Client: The target is the lysozyme inhibitor LprI N-terminal domain-containing protein from Fluviicola.

Target sequence: MISRIVFLLIIFQGSYSFSQISDSEMESLKVKWRIDLAKQANELVTKKTKQEQVSVFSDSVQRLFLKDTFIVENLLRKQLDKESSNLGINKANLACSSEYEKLVQKYYEILSAKMKDDDRELLVSWHQEWKKLMDTERVLIGKFMQETYTGGGSIHSIQYTNRLMMQQKNHLLTLIDYLTHMN

Starting minibinder sequence: MKSSQEIYLEALKLIEEKNFKNIEDAQKFVKDFLKKKLDNGELSPEQVLYKNEMFQFIIEDRYGKR

This is the structural model for those sequences.
Amino acid sequence: MISRIVFLLIIFQGSYSFSQISDSEMESLKVKWRIDLAKQANELVTKKTKQEQVSVFSDSVQRLFLKDTFIVENLLRKQLDKESSNLGINKANLACSSEYEKLVQKYYEILSAKMKDDDRELLVSWHQEWKKLMDTERVLIGKFMQETYTGGGSIHSIQYTNRLMMQQKNHLLTLIDYLTHMN
Amino acid sequence: MKSSQEIYLEALKLIEEKNFKNIEDAQKFVKDFLKKKLDNGELSPEQVLYKNEMFQFIIEDRYGKR
């Protein structure tokens, strides 16, 4: 009797420990993963061959973008591998959205630095209006996730967090399109 | 508290005004600038990482040979 109880506790305790990962543990894993992924991304971009018709600036932007997106997409994949529940998927989508938001800011600033002073105010205005639209849509999405509209259910929140992430990706791709056509 | 954009513009203006003679001086300036912002709490460590990569790219474009 005692040995069966100890055996069950060991098995249950092992399963319990394996299935529980705190937000703090996840962030610690992401720090370690980011270091290894950055090394892999550097190897990937080193192997990329510059196309002759592409400017040095455009080629440099493409290499930086390849590195940045490799890291973000693989962080997402690794986080999903650790937590694949509906809650885990929402956390991963929001984290990935936050990573793309930082990339949007990064490439916006690179574009700003490439522009003449007189032209920058138009870019600033355009980007600020986009940010206001995204802020408004986040509030709107929050309203749509309420029981009044969803009838309660976790699949709608996954669709909404994915939409937020795609909005960041789409703006980033617009910035990249402008940058890659520059010299 | 300054926004990410304001910190970016502050550094960019200083880089243009100082007209550094070589890439190494510009790179050192940015590293020192970002360290100061980290130490005074205006930027988080993660923000410093992203800003440094962005500024090093800009500096390499402006001061690099190609």

Consultant: None of these binders has been made or tested, so every structure and binding effect here is a prediction.

Client: In the first round, would Asp61Gly be a gain or a loss for binding?

Consultant: A predicted loss. Glycine removes an acidic side chain from the binder's third helix and may loosen that helix. Neither version can be placed reliably on the target, so this is only an inference.

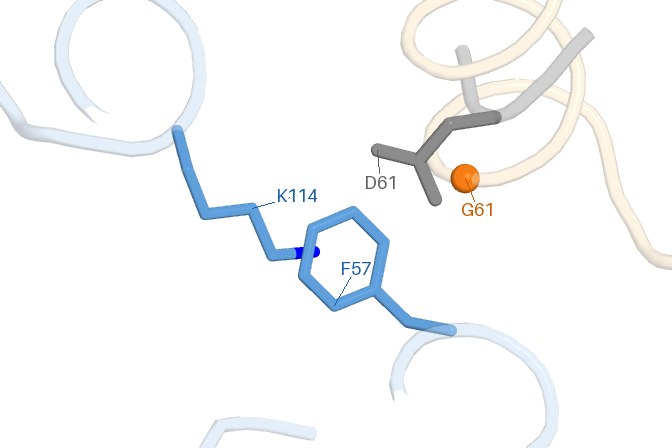
Asp61Gly, with the old side chain in gray, the new residue in orange, and target Phe57 and Lys114 in blue. Each close-up shows one of several predicted models, with close polar atoms joined by dashes; the description keeps to bonds found in a majority of the models.

Client: Does the Asp61Glu variant lose predicted affinity?

Consultant: Yes, it is expected to. Glutamate keeps the charge but adds a carbon, so length may matter here, though there is still no dependable complex to inspect.

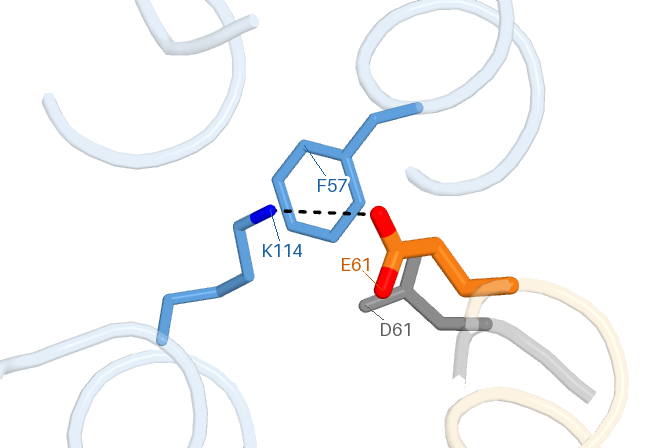
Asp61Glu, shown with target Phe57 and Lys114.

Client: Any modelled binding penalty from Phe57Ile?

Consultant: None is predicted, and no bonus either. This variant does take a defined position, with its third-helix isoleucine against a hydrophobic patch formed by the target's own Phe57, Ser60, Val61, Leu64 and Ile110. The starting sequence remains the working design.

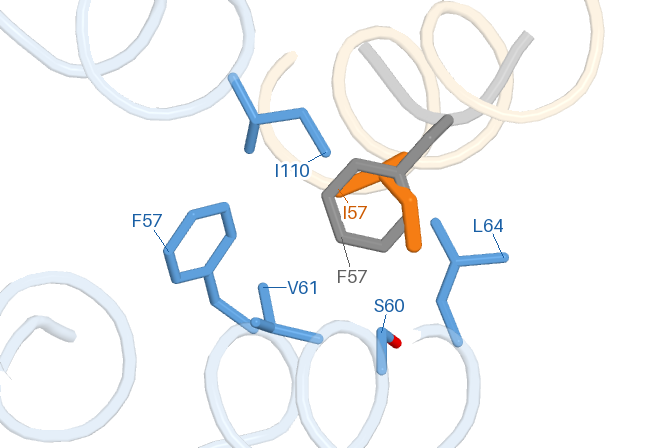
Binder Phe57Ile, with target Phe57, Ser60, Val61, Leu64 and Ile110.

Client: Would Arg66Trp be a gain or a loss?

Consultant: A computed loss. The binder's terminal loop trades a positive charge for a bulky aromatic ring, but no trustworthy contacts explain the result.

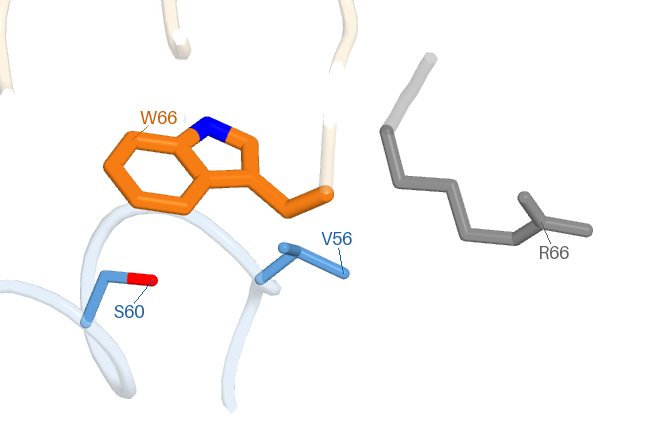
Arg66Trp, with target Val56 and Ser60.

Client: Does Tyr8Glu cost predicted affinity?

Consultant: Yes, modelled affinity falls. An acid replaces an aromatic ring on the binder's first helix. That may remove useful contact surface, although the placement of both versions is uncertain.

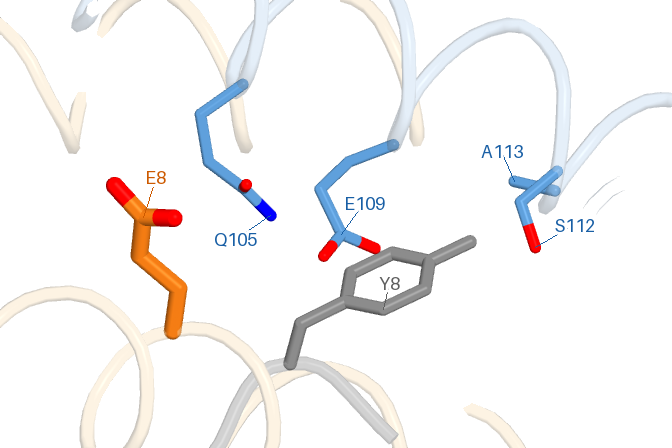
Tyr8Glu, with target Gln105, Glu109, Ser112 and Ala113.

Client: Is there a penalty for Tyr50Lys?

Consultant: Yes, a predicted penalty. The added positive charge on the third helix might be unwelcome near the target's lysines, but the binding geometry is too uncertain to say.

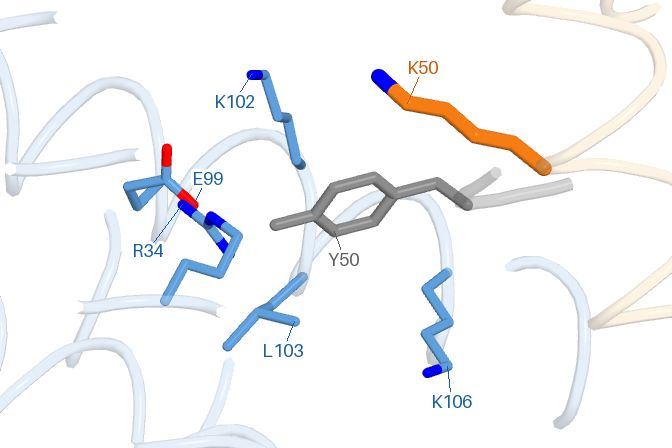
Tyr50Lys, with target residues including Glu99, Lys102 and Lys106.

Client: Would Glu53Asp help or hurt?

Consultant: It is expected to hurt binding. This third-helix acid keeps its charge and loses reach, with no reliable contacts to show whether that is the cause.

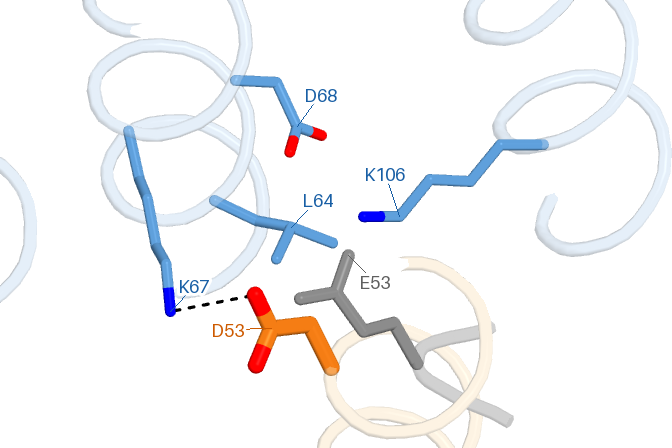
Glu53Asp, with target Leu64, Lys67, Asp68 and Lys106.

Client: Does the Phe57His variant lose modelled affinity?

Consultant: Yes, predicted affinity drops, and the working design is still the starting sequence. Unlike isoleucine, histidine yields no well-defined complex, perhaps because its ring is too polar for the target's hydrophobic patch.

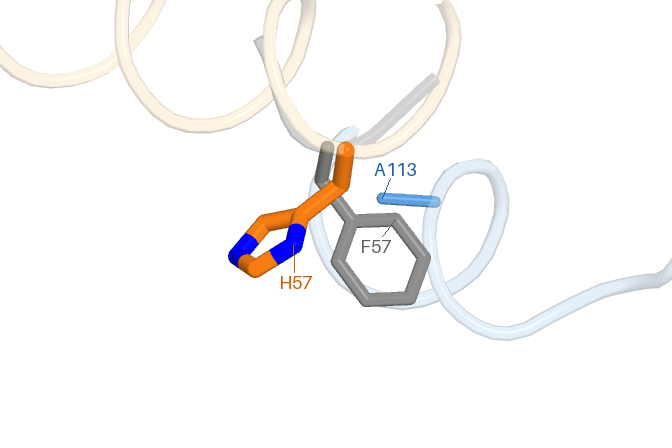
Phe57His, with the old binder laid onto the new pose and target Ala113 drawn.

Client: Any penalty from Gln5Glu and Met54Val together?

Consultant: None; it's a large predicted bonus, and both enter the working design. The binder now has a clear placement. On its first helix, Glu5 hydrogen-bonds to target Gln105 and Tyr108 and rests against that tyrosine, despite the like charge of target Glu109 nearby. On its third helix, Val54 lies against target Lys106. Both helices may be better seated, but neither mutation can be credited alone.

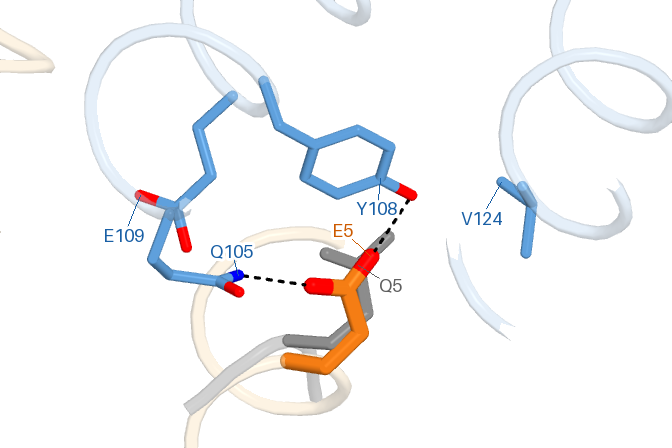
Gln5Glu, with target Gln105, Tyr108, Glu109 and Val124.

Client: Would Tyr50Glu be a gain or a loss?

Consultant: A predicted gain, so it is carried forward. The tyrosine leans on target Lys102, whereas glutamate forms a salt bridge with it, a plausible source of the benefit. Binder Glu53 also settles against target Lys106, while binder Tyr8 gives up its packing with target Ser112 and its hydrogen bond to the backbone of target Ala113.

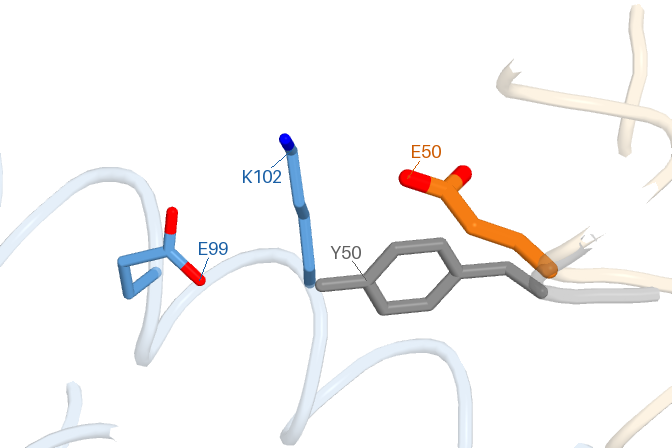
Tyr50Glu, with target Glu99 and Lys102.

Client: Does a variant with Phe57Val and Arg62Ile lose predicted affinity?

Consultant: Yes, computed affinity is lost. The smaller valine still reaches target Phe57 and Ile110, but no longer Ser60, Val61 or Leu64. Further along the third helix, binder Arg62 hydrogen-bonds to the backbone of target Ala113, albeit near the like charge of target Arg120, and isoleucine makes no lasting contact in its place. Either mutation could be responsible.

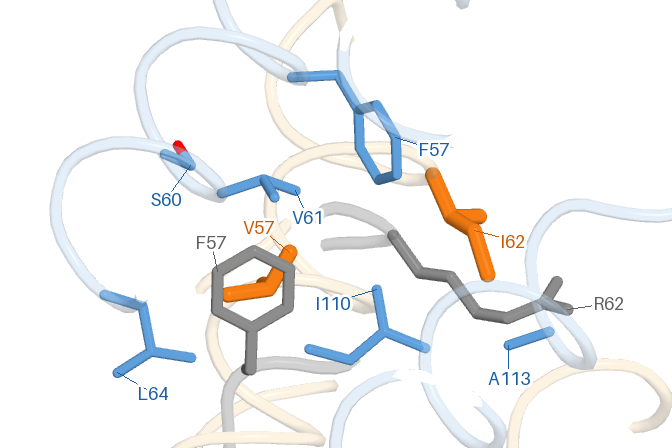
Binder Phe57Val and Arg62Ile, with target Phe57, Ser60, Val61, Leu64, Ile110 and Ala113.

Client: Any penalty from Glu50Ile?

Consultant: None in the predictions, and no bonus either, so Glu50 stays. Isoleucine replaces the salt bridge with nonpolar contact to target Lys102. Binder Glu46 also nestles against that lysine and binder Tyr8 recovers its lost contacts, while binder Leu12 and Glu53 lose packing with target Arg120 and Lys106, respectively. These shifts may offset one another, and the salt bridge at binder position 50 appears dispensable.

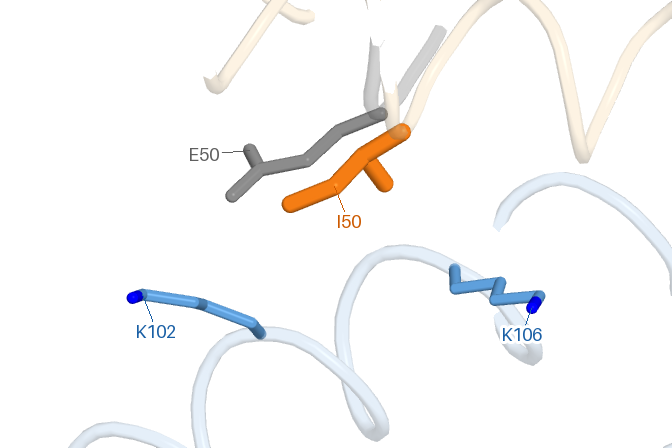
Glu50Ile, with target Lys102 and Lys106.

Client: Would Glu5Lys with Asp61Gln be a gain or a loss?

Consultant: A modelled loss. Binder Lys5 abandons the hydrogen bonds to target Gln105 and Tyr108 and only grazes target Val124. Binder Gln61 stays against target Phe57, but exchanges aspartate's salt bridge to target Lys114 for a hydrogen bond to target Ser60. Both acids look useful, though this round cannot separate them.

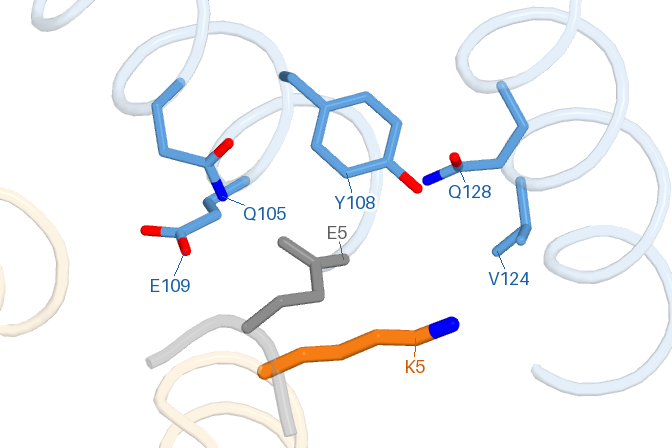
Glu5Lys, with target Gln105, Tyr108, Glu109, Val124 and Gln128.

Client: Does Glu53Tyr lower predicted affinity?

Consultant: Yes, binding is expected to weaken. Binder Glu53 lies along target Lys106 and forms a salt bridge with it, while tyrosine finds no steady partner. That pairing seems to be worth more than relief from the nearby negative charge of target Asp68.

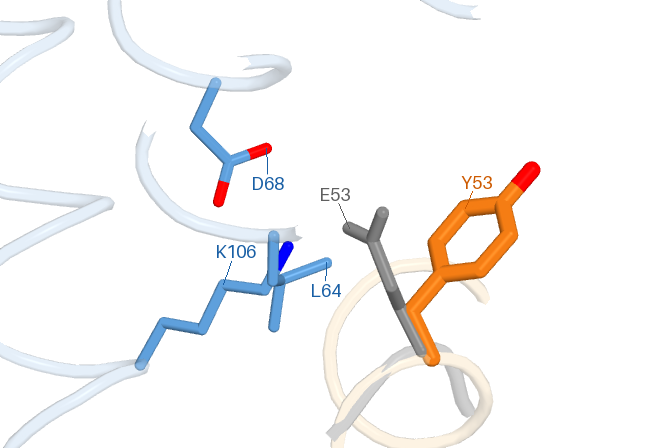
Glu53Tyr, with target Leu64, Asp68 and Lys106.

Client: Does Leu9Phe carry a penalty?

Consultant: No, it brings a predicted bonus and joins the working design. On the first helix, leucine only brushes target Arg120, whereas phenylalanine fits against target Tyr108, Ser112 and Val124. The larger ring probably covers surface that leucine cannot reach. Meanwhile, binder Glu53 loses its packing with target Lys106 and its closeness to target Asp68.

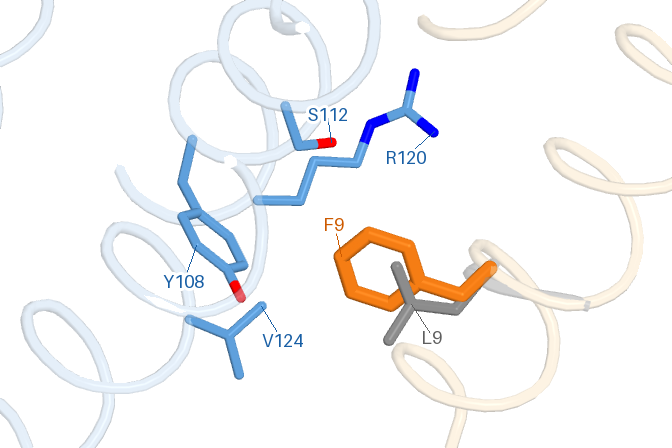
Leu9Phe, with target Tyr108, Ser112, Arg120 and Val124.

Client: Would Phe57Asp be a gain or a loss?

Consultant: A large predicted loss. Phenylalanine spans the target's hydrophobic patch, and with aspartate the binder no longer has a reliable placement at all. The likely reason is the cost of stripping water from a charged group to set it among nonpolar side chains.

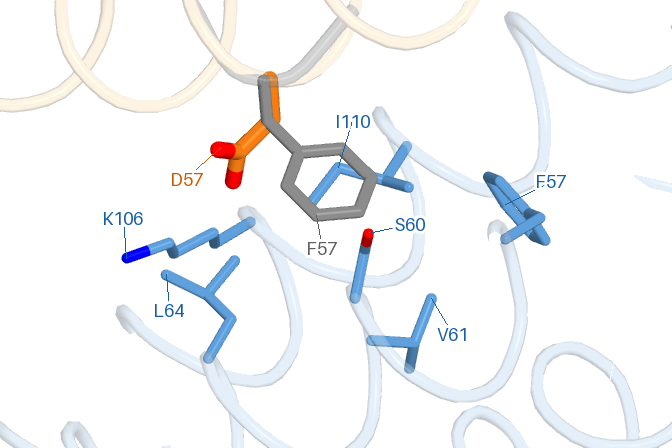
Binder Phe57Asp, laid onto the earlier design's pose, with target residues including Phe57, Val61, Leu64 and Ile110.

Client: Does combining Leu12Tyr and Glu16Gln cost modelled affinity?

Consultant: Yes, predicted affinity falls sharply. On the first helix, Tyr12 keeps leucine's contacts with target Ala113 and Arg120 and adds hydrogen bonds to both, through the backbone for Ala113. Binder Gln16 loses glutamate's salt bridge to target Arg120, but turns a like-charge encounter with target Asp117 into a hydrogen bond. Binder Phe9 also loses touch with target Tyr108 and Val124. The lost bridge and packing may outweigh the added hydrogen bonds, though neither mutation can be blamed alone.

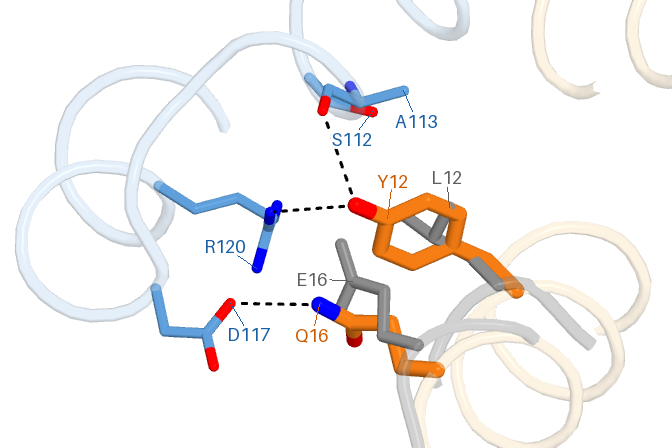
Leu12Tyr and Glu16Gln, with target Ser112, Ala113, Asp117 and Arg120.

Client: Any penalty from Tyr8Trp?

Consultant: Yes, a computed penalty. Tryptophan still lies against target Glu109 and hydrogen-bonds to target Ser112, but lacks tyrosine's bond to the Glu109 backbone. Binder Glu5 also loses its bond to target Gln105, and binder Glu53 nears target Asp68 again. Added packing by binder Glu53 and Arg66, against target Lys106 and Val56 respectively, apparently fails to compensate.

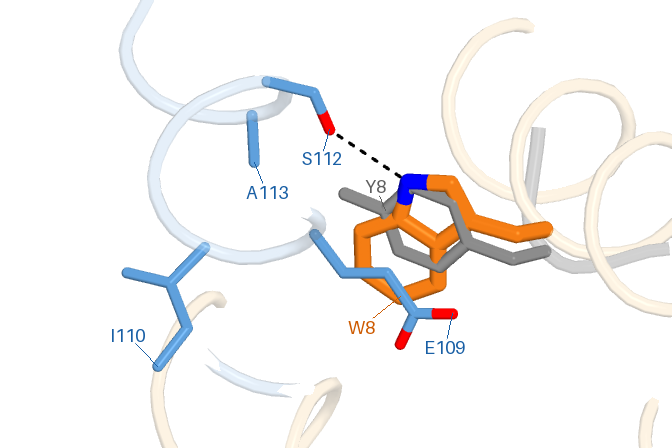
Tyr8Trp, with target Glu109, Ile110, Ser112 and Ala113.

Client: Which design comes out best overall?

Consultant: The one carrying Gln5Glu, Leu9Phe, Tyr50Glu and Met54Val. It is predicted to bind far better than the start, with a confidently modelled interface.

Final sequence: MKSSEEIYFEALKLIEEKNFKNIEDAQKFVKDFLKKKLDNGELSPEQVLEKNEVFQFIIEDRYGKR

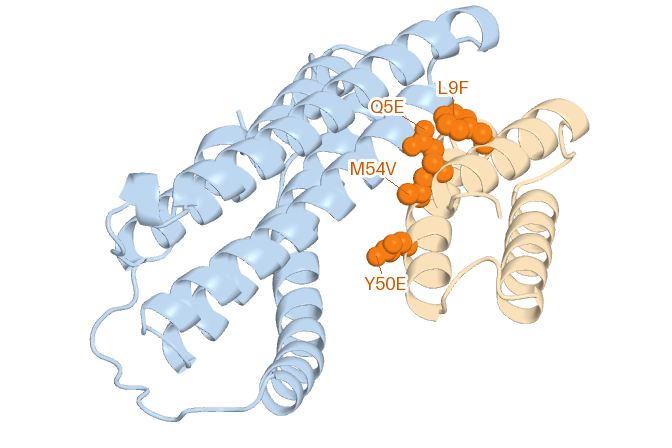
The whole final complex, with the target in pale blue, the binder in pale orange and side chains that differ from the start as orange spheres.

Client: What does this target want from a binder?

Consultant: The predictions favor two helices that combine hydrophobic contact with well-placed acids. On the binder's first helix, they favor Glu5 bonding to target Gln105 and Tyr108 and, in the final design, pairing with target Lys131. Tyrosine suits binder position 8, with its bond to the target backbone, and phenylalanine suits position 9. Binder Leu12 and Glu16 are best kept around target Arg120.

On the third helix, position 57 calls for a sizeable hydrophobic side chain, phenylalanine or isoleucine, while binder Val54 and Ile58 meet target Lys106 and Ala113. Acids face the target's lysines: binder Glu46 and Glu50 pair with Lys102, binder Glu53 with Lys106, and binder Asp61 with Lys114, although isoleucine does about as well at position 50. Binder Lys51 supplies the reverse pairing with target Glu109.

The predictions argue against polar or charged residues at binder position 57, lysine at 50, and removing or resizing the acids at 53 and 61. They also caution against adding hydrogen bonds at the expense of existing packing and salt bridges.